The target was a DUF7455 domain-containing protein.

Target sequence: MTTQAKTSETSPARVATLRIADRCDRCGAQAYASAHLPGAEHPLLFCGHHYRKYEAGLMNADARLVDERWRLTEDKLKGEL

Starting minibinder sequence: SHEARTLLLIHFMVLFQSIIHMFRNGGASKKELKDFVRRNATSSIAKRILLRVIDKASDSSLVRDLNRAFRRFARSLGV

A model of the two together, with the target as the first chain:
């Protein structure tokens, strides 16, 4: 597994897709993860707390998960929110 | 169980978010929203709650009433 330096076209890189306006569907805090359930038109969005709390249930429901929690550290260092 | 209640809440959230989107962005009528719930709700309690809210709400109160129902339901499940 030595090819992780490939161009972004051929493998998913860490990409920030969620913005400050994207709010947790459980509590309304800034979302840092999304879960797209089979058959759902739109993903559910979660803050770090609720994503951790519901992650097992979301996996049991076969959700496609996008985890952007790495941004929590980055946002705090930049002073965002 | 806690796991079963979590899955039920997740199911409710998917329906809840879809209804708001269909209403706000798709201009869905109450009939269309109710039909969506009937087709997609697999929980009888989630179905009953959502159908009653959609039926009773006005266009101006629908999102508020859905939010209130969601908070109440989440509290009752304890997850």
């Amino acid at each position: 597994m030595t090819t992780q330096a490939k161009t972004s076209e051929t493998s998913p890189a860490r990409v920030a897709t969620l913005r400050i306006a994207d709010r947790c569907d459980r509590c309304g805090a800034q979302a840092y993860a999304s879960a797209h359930l089979p058959g759902a038109e739109h993903p559910l969005l979660f803050c770090g707390h609720h994503y951790r709390k519901y992650e097992a249930g979301l996996m049991n429901a076969d959700a496609r998960l996008v985890d952007e929690r790495w941004r929590l550290t980055e946002d705090k260092l930049k002073g965002e929110l | 169980s806690h796991e079963a209640r979590t899955l039920l809440l997740i199911h409710f959230m998917v329906l809840f978010q879809s209804i708001i989107h269909m209403f706000r962005n798709g201009g869905a009528s109450k009939k269309e929203l109710k039909d969506f719930v009937r087709r997609n709700a697999t929980s009888s309690i989630a179905k009953r709650i959502l159908l009653r809210v959609i039926d009773k709400a006005s266009d101006s109160s629908l999102v508020r009433d859905l939010n209130r129902a969601f908070r109440r339901f989440a509290r009752s499940l304890g997850v």

Nothing here was measured experimentally; the structures and the effects on binding were all predicted by computation.

## Design 1: positions 7 and 74

L7→M + A74→K was expected to reduce affinity sharply, so the starting binder remained the parent sequence, the best so far and the basis for the next change. L7, on binder helix 1, had rested against target G57, while A74, on helix 4, had only grazed target R26. The variant had no reliable binding pose, and the two changes could not be judged separately.

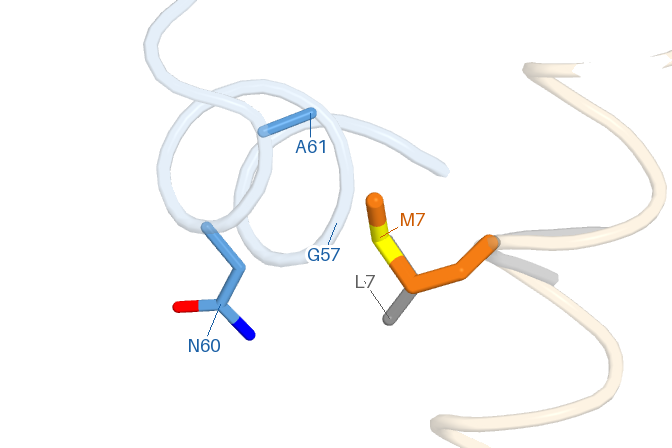
L7→M overlaid on the parent pose near target G57, N60 and A61, with the old side chain gray, the new one orange and target residues blue. In every panel, a dashed line is a polar contact in that particular model; only those that persist from model to model count as bonds in the text.

## Design 2: position 6

A large predicted reduction in affinity followed T6→K. The helix 1 threonine had sat against target Y54, and with lysine there the binder could not be placed with confidence. A long, charged side chain was probably a poor substitute for a compact one beside that ring.

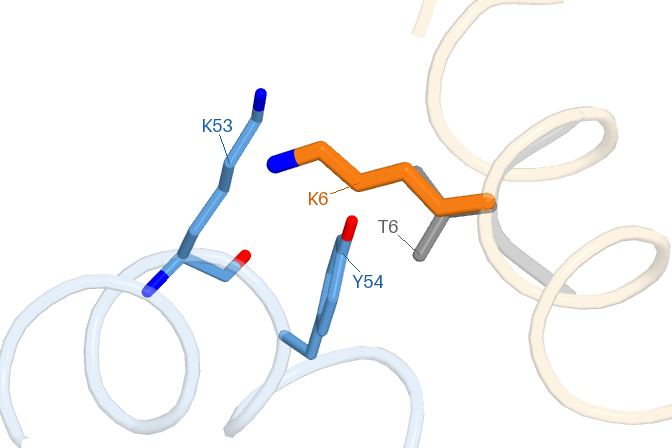
T6→K superimposed on the parent pose, with target K53 and Y54.

## Design 3: position 9

L9→R was expected to reduce affinity greatly. The leucine had made only glancing contact with target R26 and Y54, yet replacing it left no dependable model of the complex. Lost packing alone hardly explained this; repulsion between the new arginine and target R26 may have contributed.

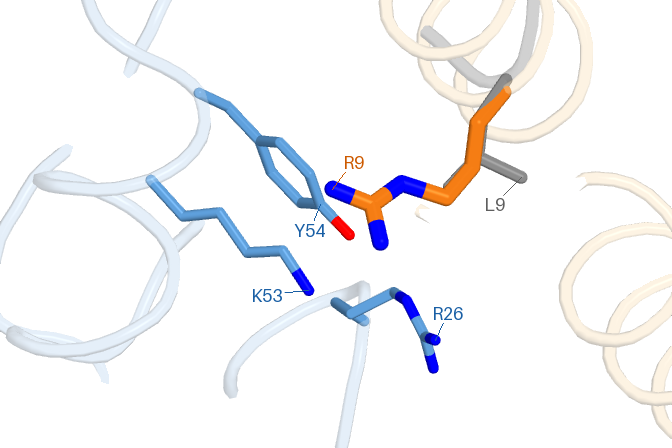
L9→R laid onto the parent pose beside target R26, K53 and Y54.

## Design 4: position 70

With F70→P, predicted affinity fell far below that of the parent sequence. The phenylalanine had lain against target R26, and the variant gave no convincing pose. Proline removed an aromatic face suited to arginine and, lacking a backbone NH, may also have distorted binder helix 4.

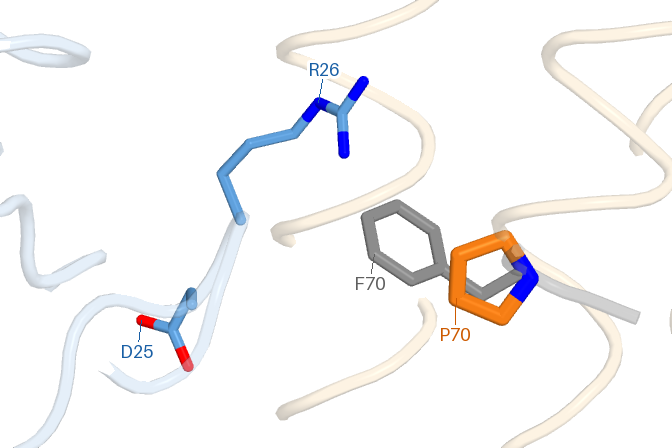
F70→P overlaid on the parent pose, with target D25 and R26.

## Design 5: position 17

Q17→G was expected to reduce affinity substantially. The glutamine had merely brushed target D25, H42, P43 and L44, so its contacts did little to explain why no trustworthy pose emerged. Glycine's flexibility might have destabilized helix 1, which supplied most of the binder's interface.

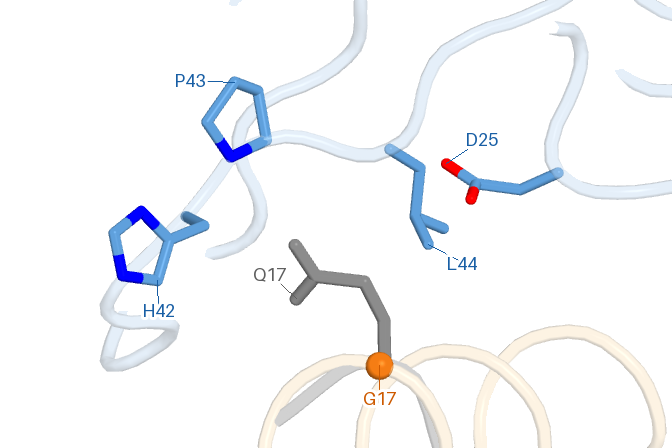
Q17→G set on the parent pose near target D25, H42, P43 and L44.

## Design 6: positions 3 and 16

E3→L + F16→K was expected to enhance affinity greatly, and both changes passed into the new parent sequence. Binder E3 had hydrogen-bonded to target N60; L3 packed against that residue instead, and binder L7 also gained contact with it. Position 16 made no consistent target contact as either phenylalanine or lysine.

Leucine may have seated the start of helix 1 better, while lysine may have suited a position away from the interface. Neither was tested alone, so the gain belonged to the pair.

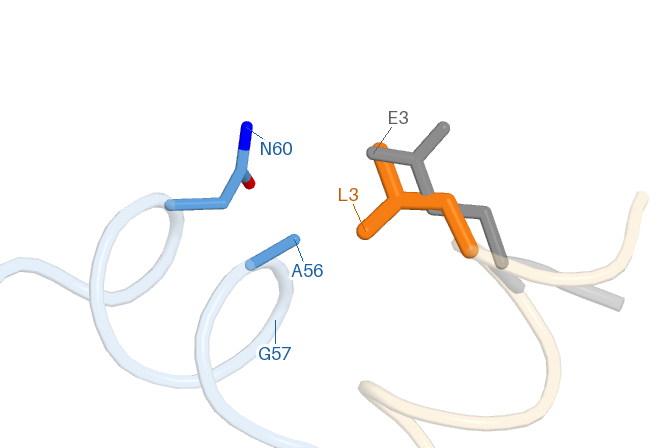
E3→L with target A56, G57 and N60.

## Design 7: positions 13 and 79

Relative to the new parent sequence, M13→W + V79→D brought a steep reduction in expected affinity. Binder M13 had nestled among target D25, L44, F46 and Y54, and the backbone of the binder's terminal V79 had hydrogen-bonded to target R26. The variant could not be positioned reliably. Tryptophan was plausibly too bulky for the methionine's site, although its effect was not isolated.

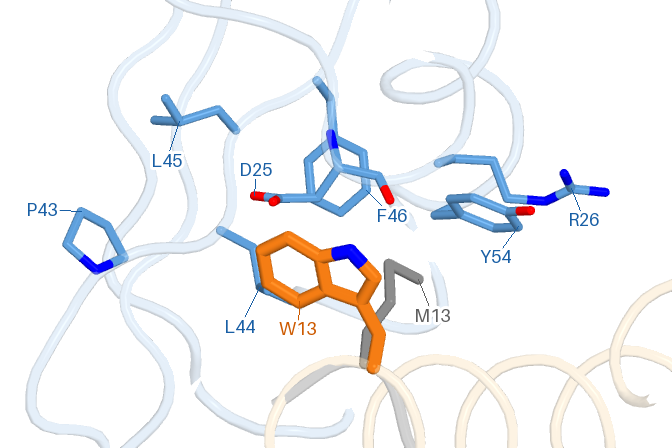
M13→W superimposed on the parent pose among target D25, R26, L44, F46 and Y54.

## Design 8: position 10

I10→Y was expected to reduce affinity markedly. Tyrosine kept the isoleucine's contacts with target L37, G57 and L58, and added packing against target Y54 and a hydrogen bond to its backbone. However, binder L3, T6 and L7 lost their respective contacts with target N60, Y54 and G57. The larger ring seemed to prop the start of helix 1 away from the surface, costing more than it gained locally.

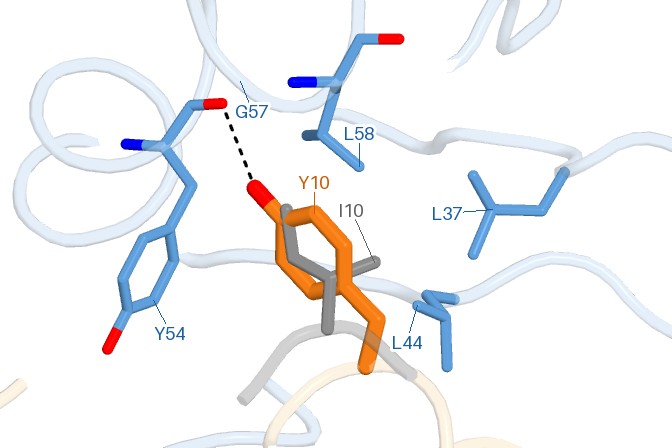
I10→Y amid target L37, L44, Y54, G57 and L58.

## Design 9: positions 7 and 9

Predicted affinity was much reduced by L7→V + L9→M. Like the leucines before them, V7 touched target G57 and N60 and M9 touched target Y54, while binder L3 even gained contact with target A56. These contacts did not account for the loss. Valine's shorter reach and weaker preference for helices offered one possible reason.

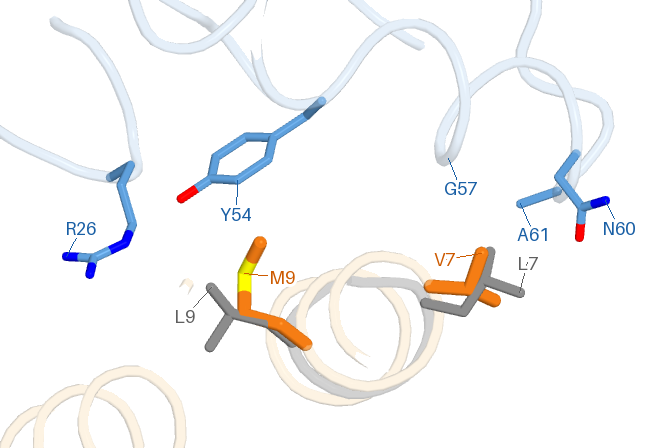
L7→V + L9→M with target R26, Y54, G57, N60 and A61.

## Design 10: position 21

H21→S left expected affinity essentially unchanged and was not carried forward. The histidine had both packed against and hydrogen-bonded to target H42, whereas serine kept only the hydrogen bond. A small polar group apparently sufficed at this end of helix 1.

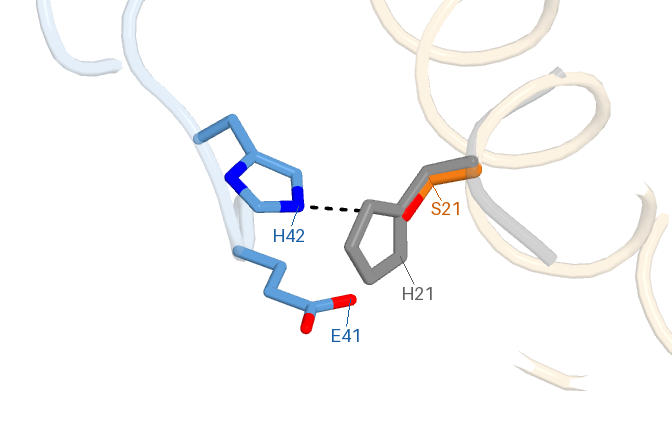
H21→S next to target E41 and H42.

## Design 11: positions 9 and 70

Together, L9→K + F70→I were expected to reduce affinity severely. In the parent sequence, L9 had leaned on target Y54 and F70 on target R26; the variant's placement was too uncertain to assign contacts. A positive charge at position 9 echoed design 3 and the missing ring at position 70 echoed design 4, so either could have been responsible.

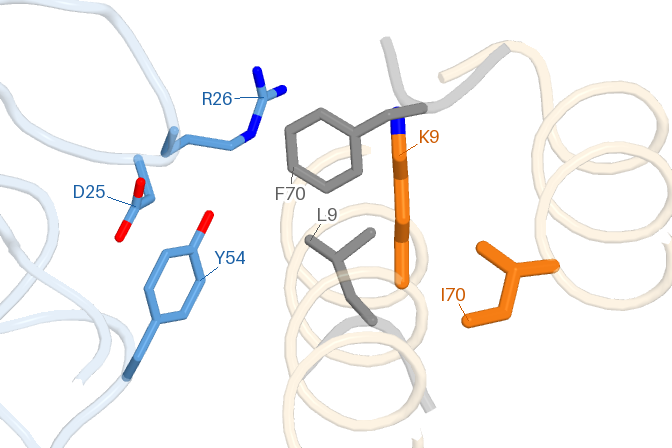
L9→K + F70→I near target D25, R26 and Y54.

## Design 12: positions 13 and 14

M13→E + V14→L produced a large reduction in computed affinity. Binder M13 had reached target L44 and F46 among its other neighbors, and binder V14 had fitted against target L37 and L44. No credible pose remained. Glutamate probably sat badly between hydrophobic side chains and the target's acidic D25, though a contribution from the leucine could not be excluded.

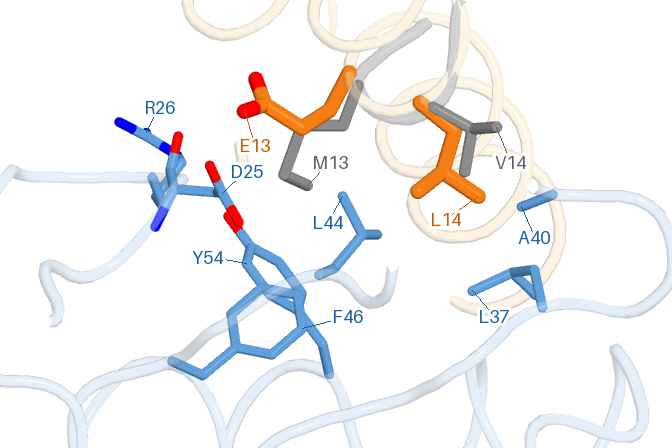
M13→E + V14→L laid onto the parent pose, with target D25, L37, L44, F46 and Y54.

## Design 13: positions 14 and 79

For V14→F + V79→D, affinity was expected to stay about the same, and the parent sequence was retained. Binder F14 kept the valine's contact with target L37 but exchanged target L44 for A40. Binder D79 preserved the backbone hydrogen bond to target R26, formed salt bridges with target R26 and K53, and both hydrogen-bonded to and packed against target Y54.

The cost of stripping water from those charges may have offset their attraction, or the two changes may have cancelled. The result also made tryptophan the likelier source of trouble in design 7.

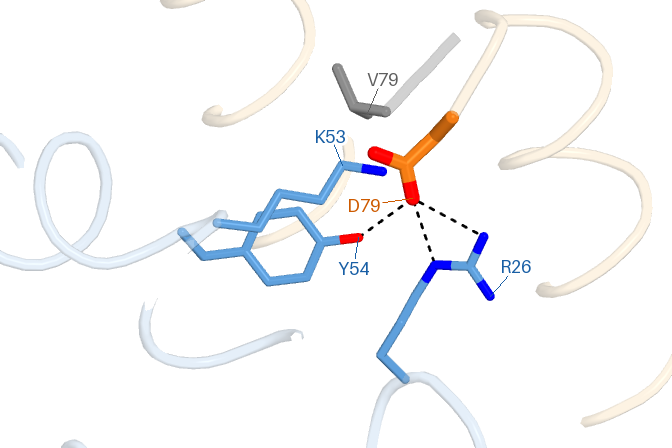
V79→D with target R26, K53 and Y54.

## Design 14: positions 10 and 13

I10→W + M13→Y was expected to reduce affinity heavily. Between them, the original residues had covered the target's hydrophobic L37, L44, F46 and L58, and their replacements yielded no well-defined complex. As in designs 7 and 8, large rings may have overfilled the middle of the interface.

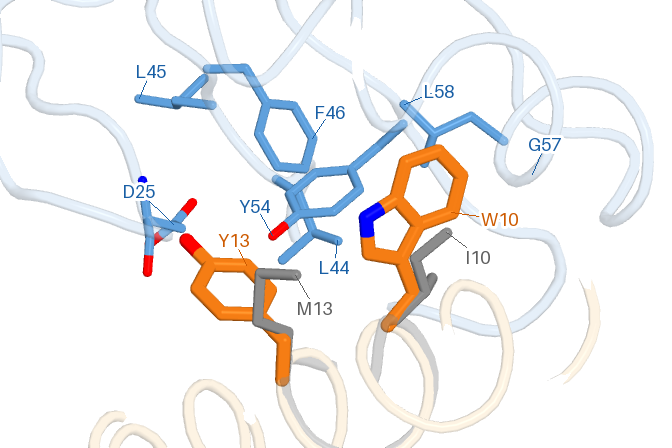
I10→W + M13→Y overlaid on the parent pose near target L44, F46, Y54, G57 and L58.

## Design 15: position 13

On its own, M13→V greatly reduced predicted affinity. Methionine had spanned target D25, L44, F46 and Y54, while valine left the binding pose unresolved. Hydrophobicity alone was evidently not enough. Taken with the aromatic and acidic variants, this suggested a site that needed a long, slender, flexible nonpolar chain.

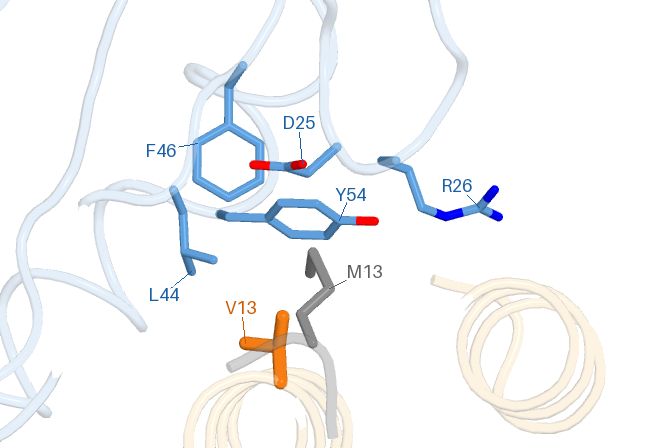
M13→V among target D25, R26, L44, F46 and Y54.

## Design 16: position 17

Q17→R was expected to enhance affinity and was adopted into the parent sequence. Glutamine had lain against target H42 and hydrogen-bonded to the backbone of target P43. Arginine instead packed against target D25 and L45 and made a salt bridge with that aspartate. The charge pairing presumably outweighed both the surrendered glutamine contacts and the loss of packing between binder L9 and target Y54.

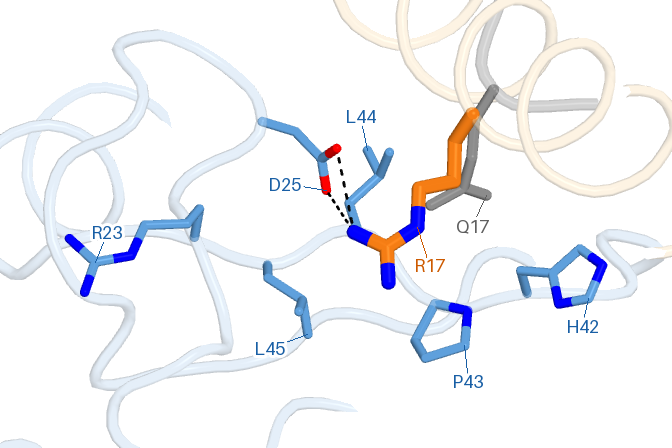
Q17→R with target R23, D25, H42, P43, L44 and L45.

## The resulting binder

Design 16 was the best overall. It carried E3→L + F16→K + Q17→R, a combination expected to enhance affinity greatly over the start, and its interface was modelled with confidence.

Final sequence: SHLARTLLLIHFMVLKRSIIHMFRNGGASKKELKDFVRRNATSSIAKRILLRVIDKASDSSLVRDLNRAFRRFARSLGV

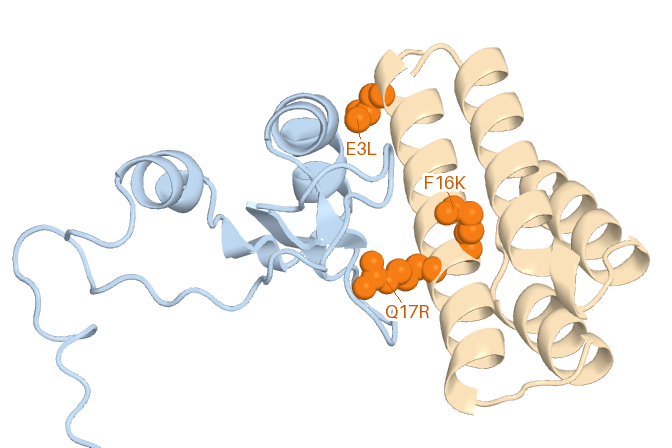
The whole complex, with the target pale blue, the binder pale orange and the side chains from E3→L + F16→K + Q17→R as orange spheres.

## What the predictions favored

The predictions favored a binder that laid one face of helix 1 along the target, with closely fitted nonpolar side chains at its center: I10 against target L37, G57 and L58, M13 reaching target L44, F46 and Y54, and V14 against target L37 and L44. Toward the start of the helix, they preferred compact T6 beside target Y54 and leucines at positions 3 and 7 over target N60 and G57, although the evidence for both leucines came from paired changes, with L3 arriving alongside K16.

Farther along, polar chemistry suited the target, with arginine at binder position 17 for target D25 and either histidine or serine at position 21 for target H42. Outside helix 1, the binder's aromatic F70 covered target R26, and its terminal residue hydrogen-bonded through the backbone to target K53 and Y54.

The designs with much lower predicted affinity suggested what to avoid in the binder: large rings at position 10, shorter, bulkier or acidic replacements for M13, positive charge at positions 6 and 9, and helix-disrupting residues at positions 17 and 70. Extra contacts at one position were no guarantee of a predicted gain, especially when its neighbors lost theirs.